Designing an antibody against a bacterial ATPase

The target is a bacterial ATPase, possibly just one domain of it: MKQTTWSDEGYTLHHYRDKDQDEVDIVVEDEHGALVGIEVKASATVHANDFKGMRKLLDTCGDDLKLGIVMYDGTKVVPFGDRLFAAPMSCLWV

The starting binder is an antibody Fv, with heavy-chain and light-chain variable domains: VH: EVQLVESGGGLVQPGGSLRLSCAASGFTSSNLLIHWVRQAPGKGLEWVAYIATVIDSTSYADSVKGRFTISADTSKNTAYLQMNSLRAEDTAVYYCARISETYSSDYPYGFAYWGQGTLVTVSS VL: DIQMTQSPSSLSASVGDRVTITCRASQSIGDDLAWYQQKPGKAPKLLIYSASSLASGVPSRFSGSRSGTDFTLTISSLQPEDFATYYCQQLHGLPEVTFGQGTKVEIK

Backbone model:
Amino acid sequence: MKQTTWSDEGYTLHHYRDKDQDEVDIVVEDEHGALVGIEVKASATVHANDFKGMRKLLDTCGDDLKLGIVMYDGTKVVPFGDRLFAAPMSCLWV
Amino acid sequence: EVQLVESGGGLVQPGGSLRLSCAASGFTSSNLLIHWVRQAPGKGLEWVAYIATVIDSTSYADSVKGRFTISADTSKNTAYLQMNSLRAEDTAVYYCARISETYSSDYPYGFAYWGQGTLVTVSS
Amino acid sequence: DIQMTQSPSSLSASVGDRVTITCRASQSIGDDLAWYQQKPGKAPKLLIYSASSLASGVPSRFSGSRSGTDFTLTISSLQPEDFATYYCQQLHGLPEVTFGQGTKVEIK
């Protein structure tokens, strides 16, 4: 039997890239098809353009994309939309 | 279609408390991303607080930190601002506001949606 | 603590005039600035986002520009419905935003 992460471990990992080379580093899919997009940026600042790949993923997936996060080297959670946020990388390892 | 409605304003004595509500409707997501902005009579706009329910994030202006608490009930699509230890300088019209939804690559990074405001008067 | 210094605090103008309002940020904020129009007894209305992008339904006589930390709202030909108070807002320090103190545009 394939060791499917969708049924037992509950998660599948993807990488998203469209033909314009806009990308999301990691897309986590749960067993119900809900998606979370994760980018990592080695910078203390995040701008709206850093969400270009995430917004294309949102356009493609609609309500299935529950959250899009750009992890960055700053200290604050910054909202770029009702489902799009920049978050400190420390949130990932704490 | 998309609507923010504030309620709960009124007259209160200094040191008193009041709870404001911001009811959201017409948005395609049940996530709440709500900012509170106030405007004292004849004065400019002052940001007060924000809540983003999807990641349990809140933040407050220094002028209200420790006295105001923002919360939400996503089952009612409503954000709340609990205001304690009220002072005369808290007298203002209180607006709730938010940025546009994220369903478009061309959405504005500004407060595209505002409620009508609710007046809070702190007076003896 | 990003402060926005808006000028002038008020101005008088006639219909047809070109009106310019400025905001200066206390530090670099890129294009993370919005402009709002507010009429008495009403909520603010978004005019400009990202320093220069026109919000939906806003007439093309409104424009925004940036030079470094200086931001300008221009009304190319003032109309009767443009008499209002205008605010700039920085969105660089999100979620903590700050507004300029406002510019009241009055009929001469």

The site centres on the target's loop from K76 to R83 and the strand residue F85, and extends to H47, A48 and a helix bearing R55, L58 and D59. Numbering runs sequentially along each chain, without an antibody scheme. Every structure and outcome here comes from computation, and none from measurement. The starting design has no reliably predicted pose.

What happens with heavy-chain L33M, which puts a more flexible side chain in CDR-H1? The modelled interaction gets weaker. Neither version can be placed with confidence, so contacts cannot explain why.

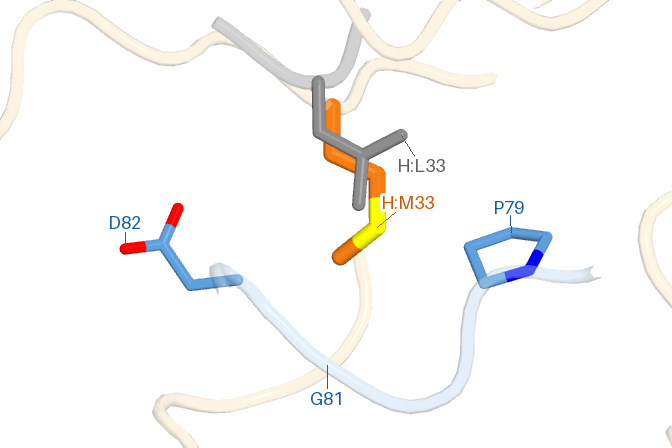
Heavy-chain L33M near target P79, G81 and D82, with the old side chain gray, the new one orange and target residues blue. Each close-up shows one of several predicted models, with close polar atoms joined by dashes; a bond that most other predictions lack is treated as absent in the text.

How does a positive charge fare there, with heavy-chain L33R? The modelled interface deteriorates, still with no dependable pose to interpret, and leucine stays.

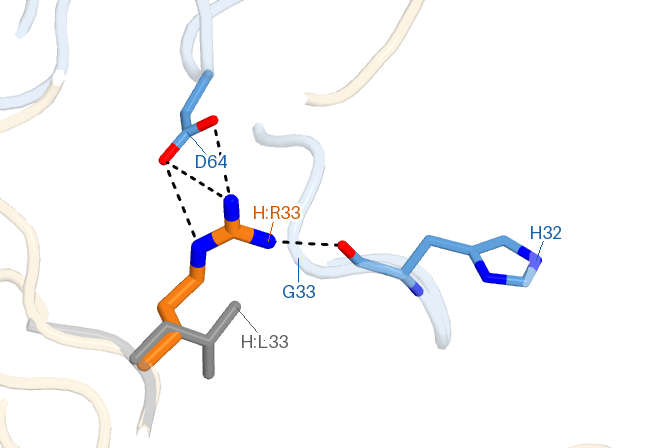
Heavy-chain L33R near target H32, G33 and D64, with the old binder laid onto the new pose.

What about pairing heavy-chain L32F with light-chain H92Q in CDR-L3? The modelled interface improves greatly, and this becomes the best design so far. A credible pose emerges, with light-chain Q92 against target H47 and heavy-chain F32 just grazing target D82. The ring may steady its loop, or glutamine may suit the histidine better; their effects cannot be separated.

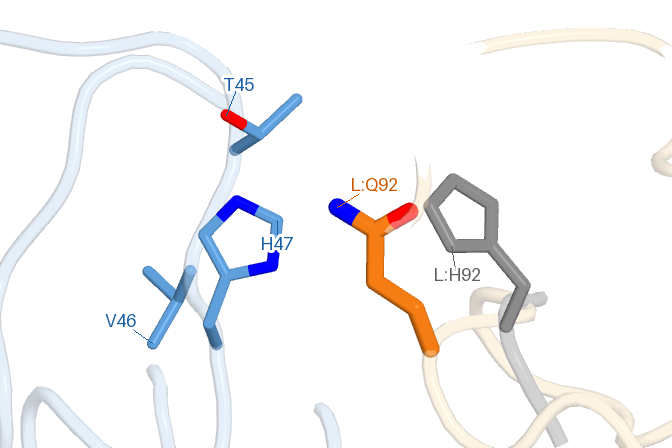
Light-chain H92Q beside target T45, V46 and H47.

Heavy-chain L33 now rests on target P79 and G81, with a backbone hydrogen bond to D82. What if heavy-chain L33K is combined with the reversal F32L? The modelled interaction gets much weaker, and the pose becomes uncertain. Lysine probably suits that nonpolar patch poorly, though losing the ring may also matter.

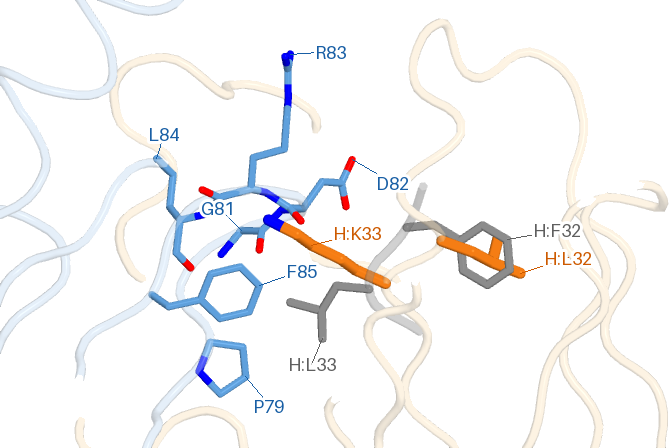
Heavy-chain L33K and F32L laid onto the earlier pose, beside target P79 and G81 through F85.

In CDR-H3, heavy-chain Y103 touches target L58 and hydrogen-bonds to R83, while heavy-chain Y109 lies against target A48 and F80. What do Y103V and Y109I do? The modelled interface deteriorates. Valine finds no steady contact, and isoleucine only brushes target A48. Heavy-chain L33 trades target G81 and D82 for F85, and heavy-chain S57 gains target V77. The shorter side chains seem to lack the tyrosines' reach.

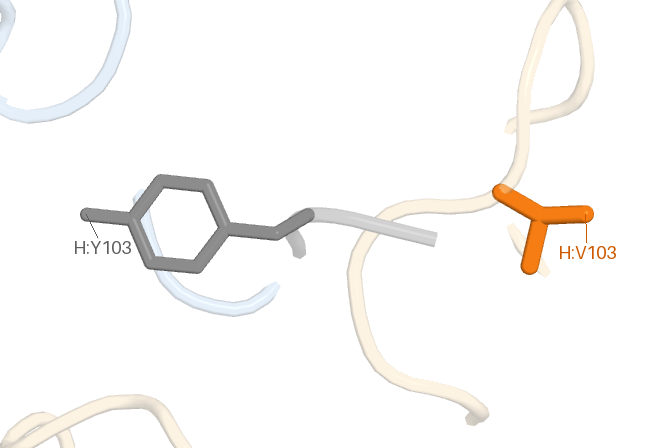
Heavy-chain Y103V, with the old binder laid onto the new pose and no target residue close enough to draw.

Light-chain I29 skims target H47. What follows from light-chain I29V together with heavy-chain Y109L, at the tyrosine facing target A48 and F80? The modelled interaction weakens sharply, leaving no trustworthy pose. Both trials replacing this tyrosine suggest that its ring suits target F80, although neither isolates it.

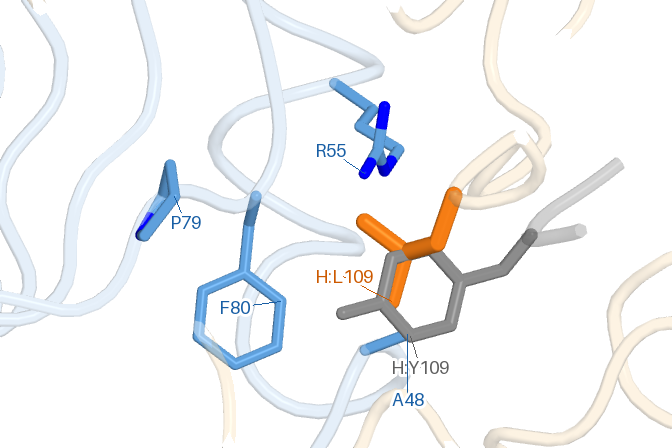
Heavy-chain Y109L near target A48, R55, P79 and F80.

Heavy-chain T102 leans on target L58, and heavy-chain S104 just reaches target D59. How do T102I and S104D fare? The modelled interface deteriorates. Isoleucine keeps the same partner, while aspartate has no lasting contact, perhaps because target D59 repels its negative charge.

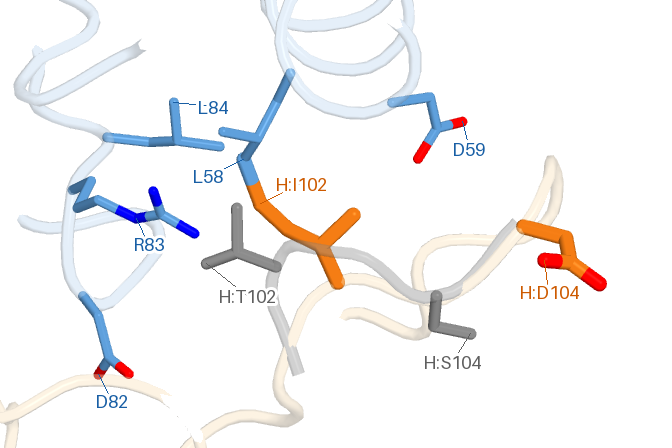
Heavy-chain T102I and S104D near target L58, D59 and R83.

Heavy-chain V54, in CDR-H2, contacts target R83 and F85, and light-chain Q92 contacts target H47. What comes of V54A with Q92M? The modelled interaction gets stronger, and both changes are carried forward. Alanine retains only target F85, and methionine stays on target H47. A smaller residue may ease crowding, or methionine may cover the histidine ring better than a polar amide does.

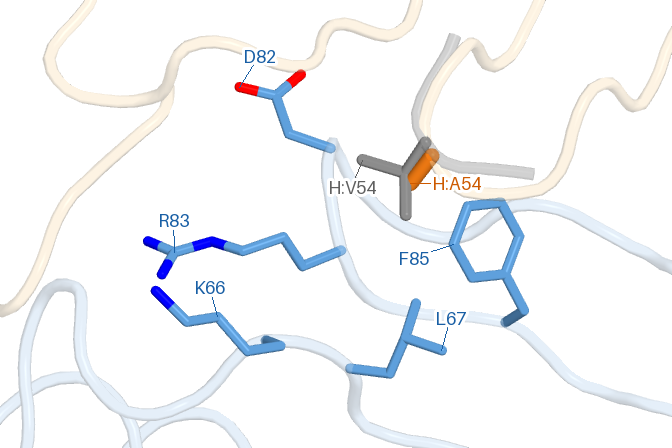
Heavy-chain V54A near target L67, R83 and F85.

Heavy-chain A52 and A54 both touch target F85. What if one shrinks and the other grows, with A52G and A54V? The modelled interface deteriorates severely, and its placement is no longer reliable. Since this valine allowed a pose earlier, suspicion falls on glycine, which removes a methyl group and may loosen the loop, but both changes could contribute.

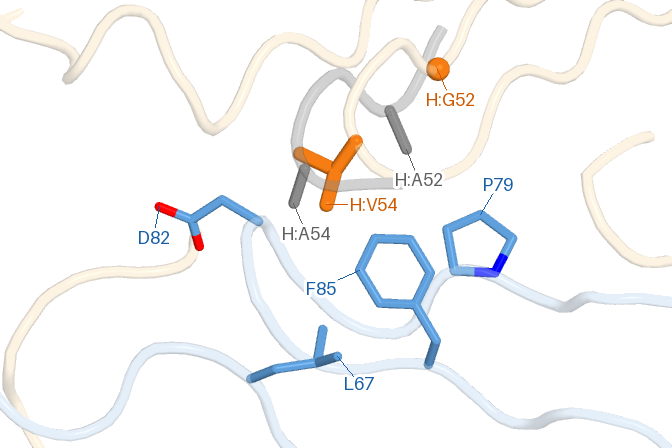
Heavy-chain A52G and A54V near target L67, P79, D82 and F85.

Heavy-chain E101 sits near target D82, negative beside negative. What is the effect of E101Q, together with heavy-chain A54G at the contact with target F85? The modelled interaction gets far weaker. Glutamine settles against target D82, but glycine makes no consistent contact. Any relief of repulsion may be outweighed by lost packing or a floppier loop, or the glutamate may have an unseen role.

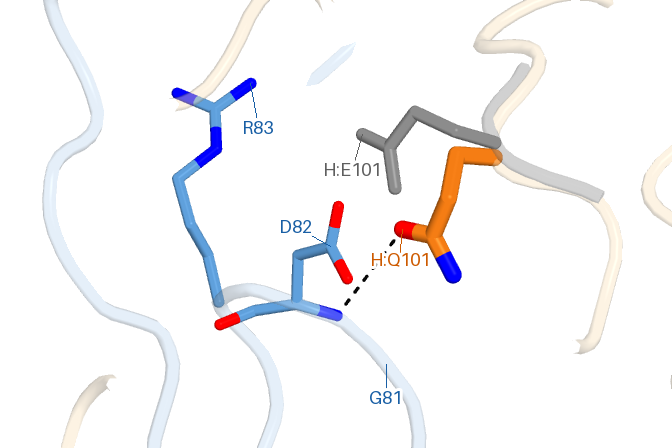
Heavy-chain E101Q beside target G81, D82 and R83.

Heavy-chain Y103 now covers target L58 and D59 and hydrogen-bonds to R83, while light-chain M92 meets target H47. Where do Y103E and M92F lead? The modelled interface deteriorates. Phenylalanine contacts target T45 and H47, and light-chain L94 gains target F80, but glutamate hardly reaches target D59. Trading a broad ring for an acid beside another acid probably costs more than those gains repay.

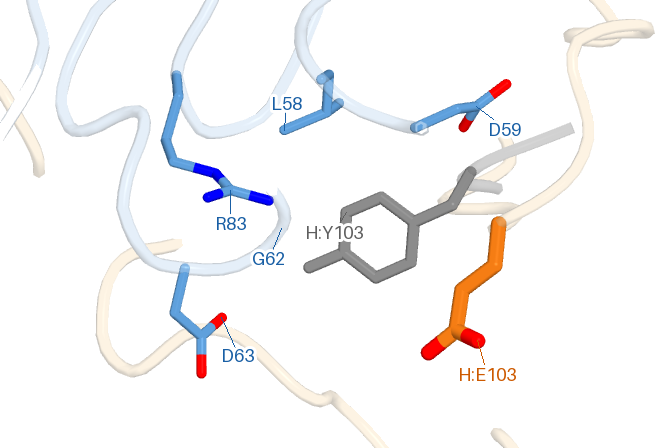
Heavy-chain Y103E near target L58, D59, D63 and R83.

What does heavy-chain A52L do alone, enlarging a side chain that rests on target F85? The modelled interface improves, giving a new best design so far. Leucine touches both target D82 and F85, although heavy-chain A54 loses its contact with the latter. The longer nonpolar side chain probably fills space that alanine leaves open.

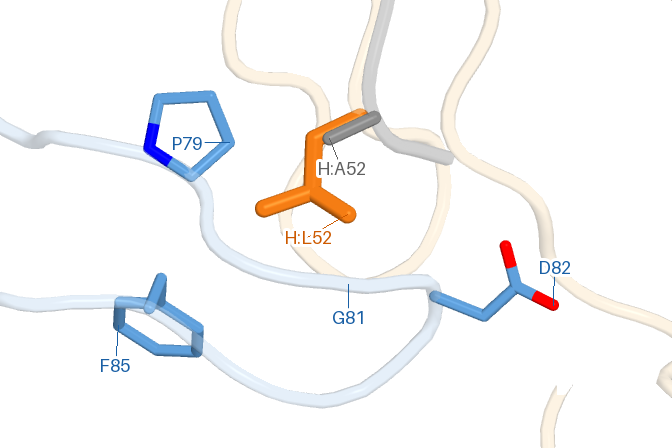
Heavy-chain A52L near target P79, G81, D82 and F85.

Heavy-chain Y50 lies on target P79 and hydrogen-bonds to the backbone of target V77, a residue that heavy-chain S57 lightly brushes. What about Y50E with S57T? The modelled interaction becomes much weaker, with no convincing pose. Glutamate offers neither a ring nor a hydroxyl, a plausible cause, though threonine's share is unknown.

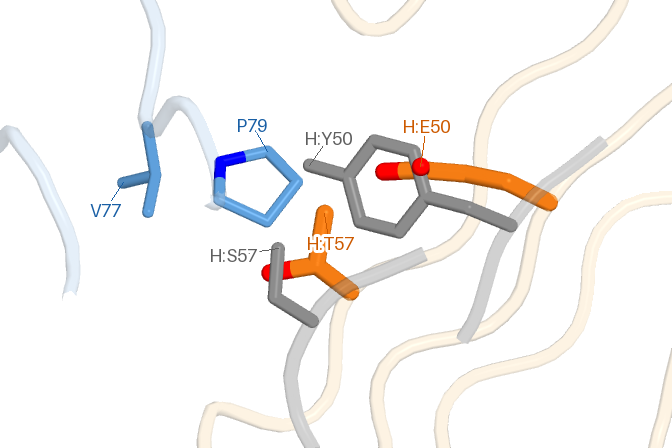
Heavy-chain Y50E and S57T beside target V77 and P79.

Heavy-chain L33 still meets target P79 and G81, with its backbone hydrogen bond to D82. What happens when L33G leaves only backbone? The modelled interface deteriorates greatly, and the pose falls into doubt. This single change suggests that the leucine side chain itself matters, through packing or by holding the loop in shape.

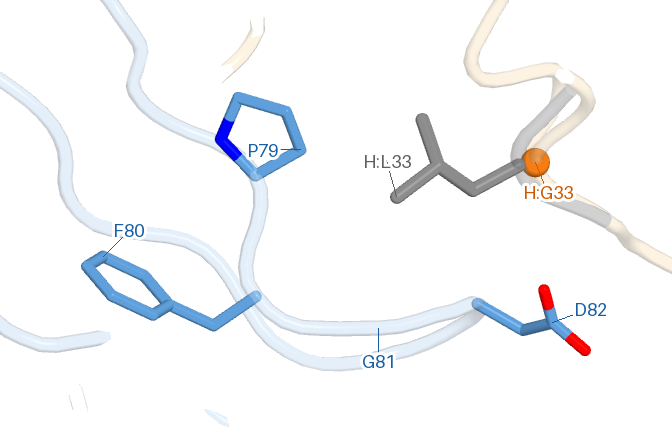
Heavy-chain L33G beside target P79 through D82.

Heavy-chain L52 presses on target D82 and F85, and heavy-chain R98 forms a salt bridge with that aspartate. How do L52H and R98I play out? The modelled interaction gets far weaker, and the binder cannot be placed reliably. Losing the charge pair, or setting a polar ring in a nonpolar contact, could each explain it.

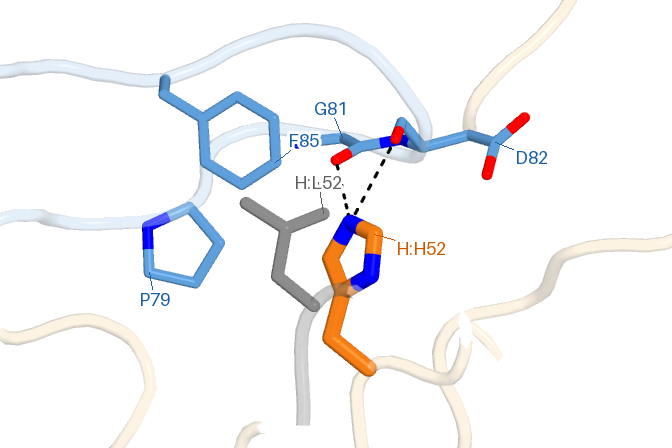
Heavy-chain L52H near target P79, G81, D82 and F85.

The best design overall carries heavy-chain L32F, A52L and V54A and light-chain H92M: VH: EVQLVESGGGLVQPGGSLRLSCAASGFTSSNFLIHWVRQAPGKGLEWVAYILTAIDSTSYADSVKGRFTISADTSKNTAYLQMNSLRAEDTAVYYCARISETYSSDYPYGFAYWGQGTLVTVSS VL: DIQMTQSPSSLSASVGDRVTITCRASQSIGDDLAWYQQKPGKAPKLLIYSASSLASGVPSRFSGSRSGTDFTLTISSLQPEDFATYYCQQLMGLPEVTFGQGTKVEIK

Its modelled interaction is far stronger than that of the starting design, and its interface is predicted with moderate confidence.

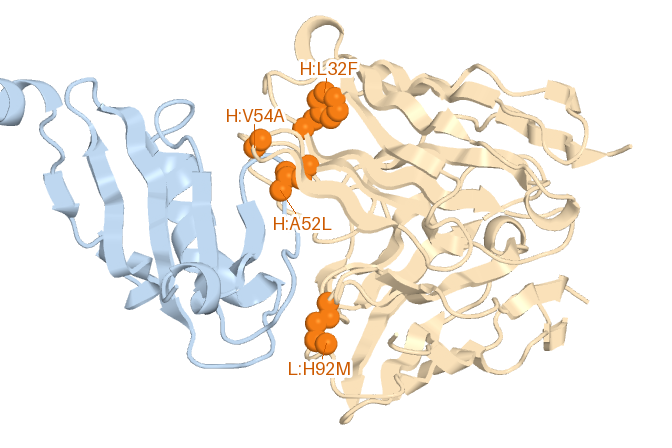
The final complex, with the target pale blue, the binder pale orange and side chains that differ from the start as orange spheres.

What, then, does this target want? The predictions favor nonpolar cover for target P79, G81 and F85, supplied by heavy-chain L33, L52 and I55. The two leucines have the clearest support, since each position is tested alone. Around them, heavy-chain Y50 offers a ring to target P79 and a hydrogen bond to V77, and heavy-chain R98 offers a positive charge to target D82.

The predictions also favor tyrosines in CDR-H3. In the final model, heavy-chain Y109 lies on target A48 and F80, heavy-chain Y103 meets target R83 and hydrogen-bonds to D63, and the untested heavy-chain Y107 rests on target R55. Target H47 is held by packing from light-chain M92 and hydrogen bonds involving light-chain I29 and D32.

The changes to avoid, on these predictions, are glycine at heavy-chain 33, 52 or 54, a positive charge at heavy-chain 33, new acids facing target D59, and loss of the tested tyrosines or the salt bridge. Apart from those at heavy-chain 33, these warnings rest on paired changes and are less certain.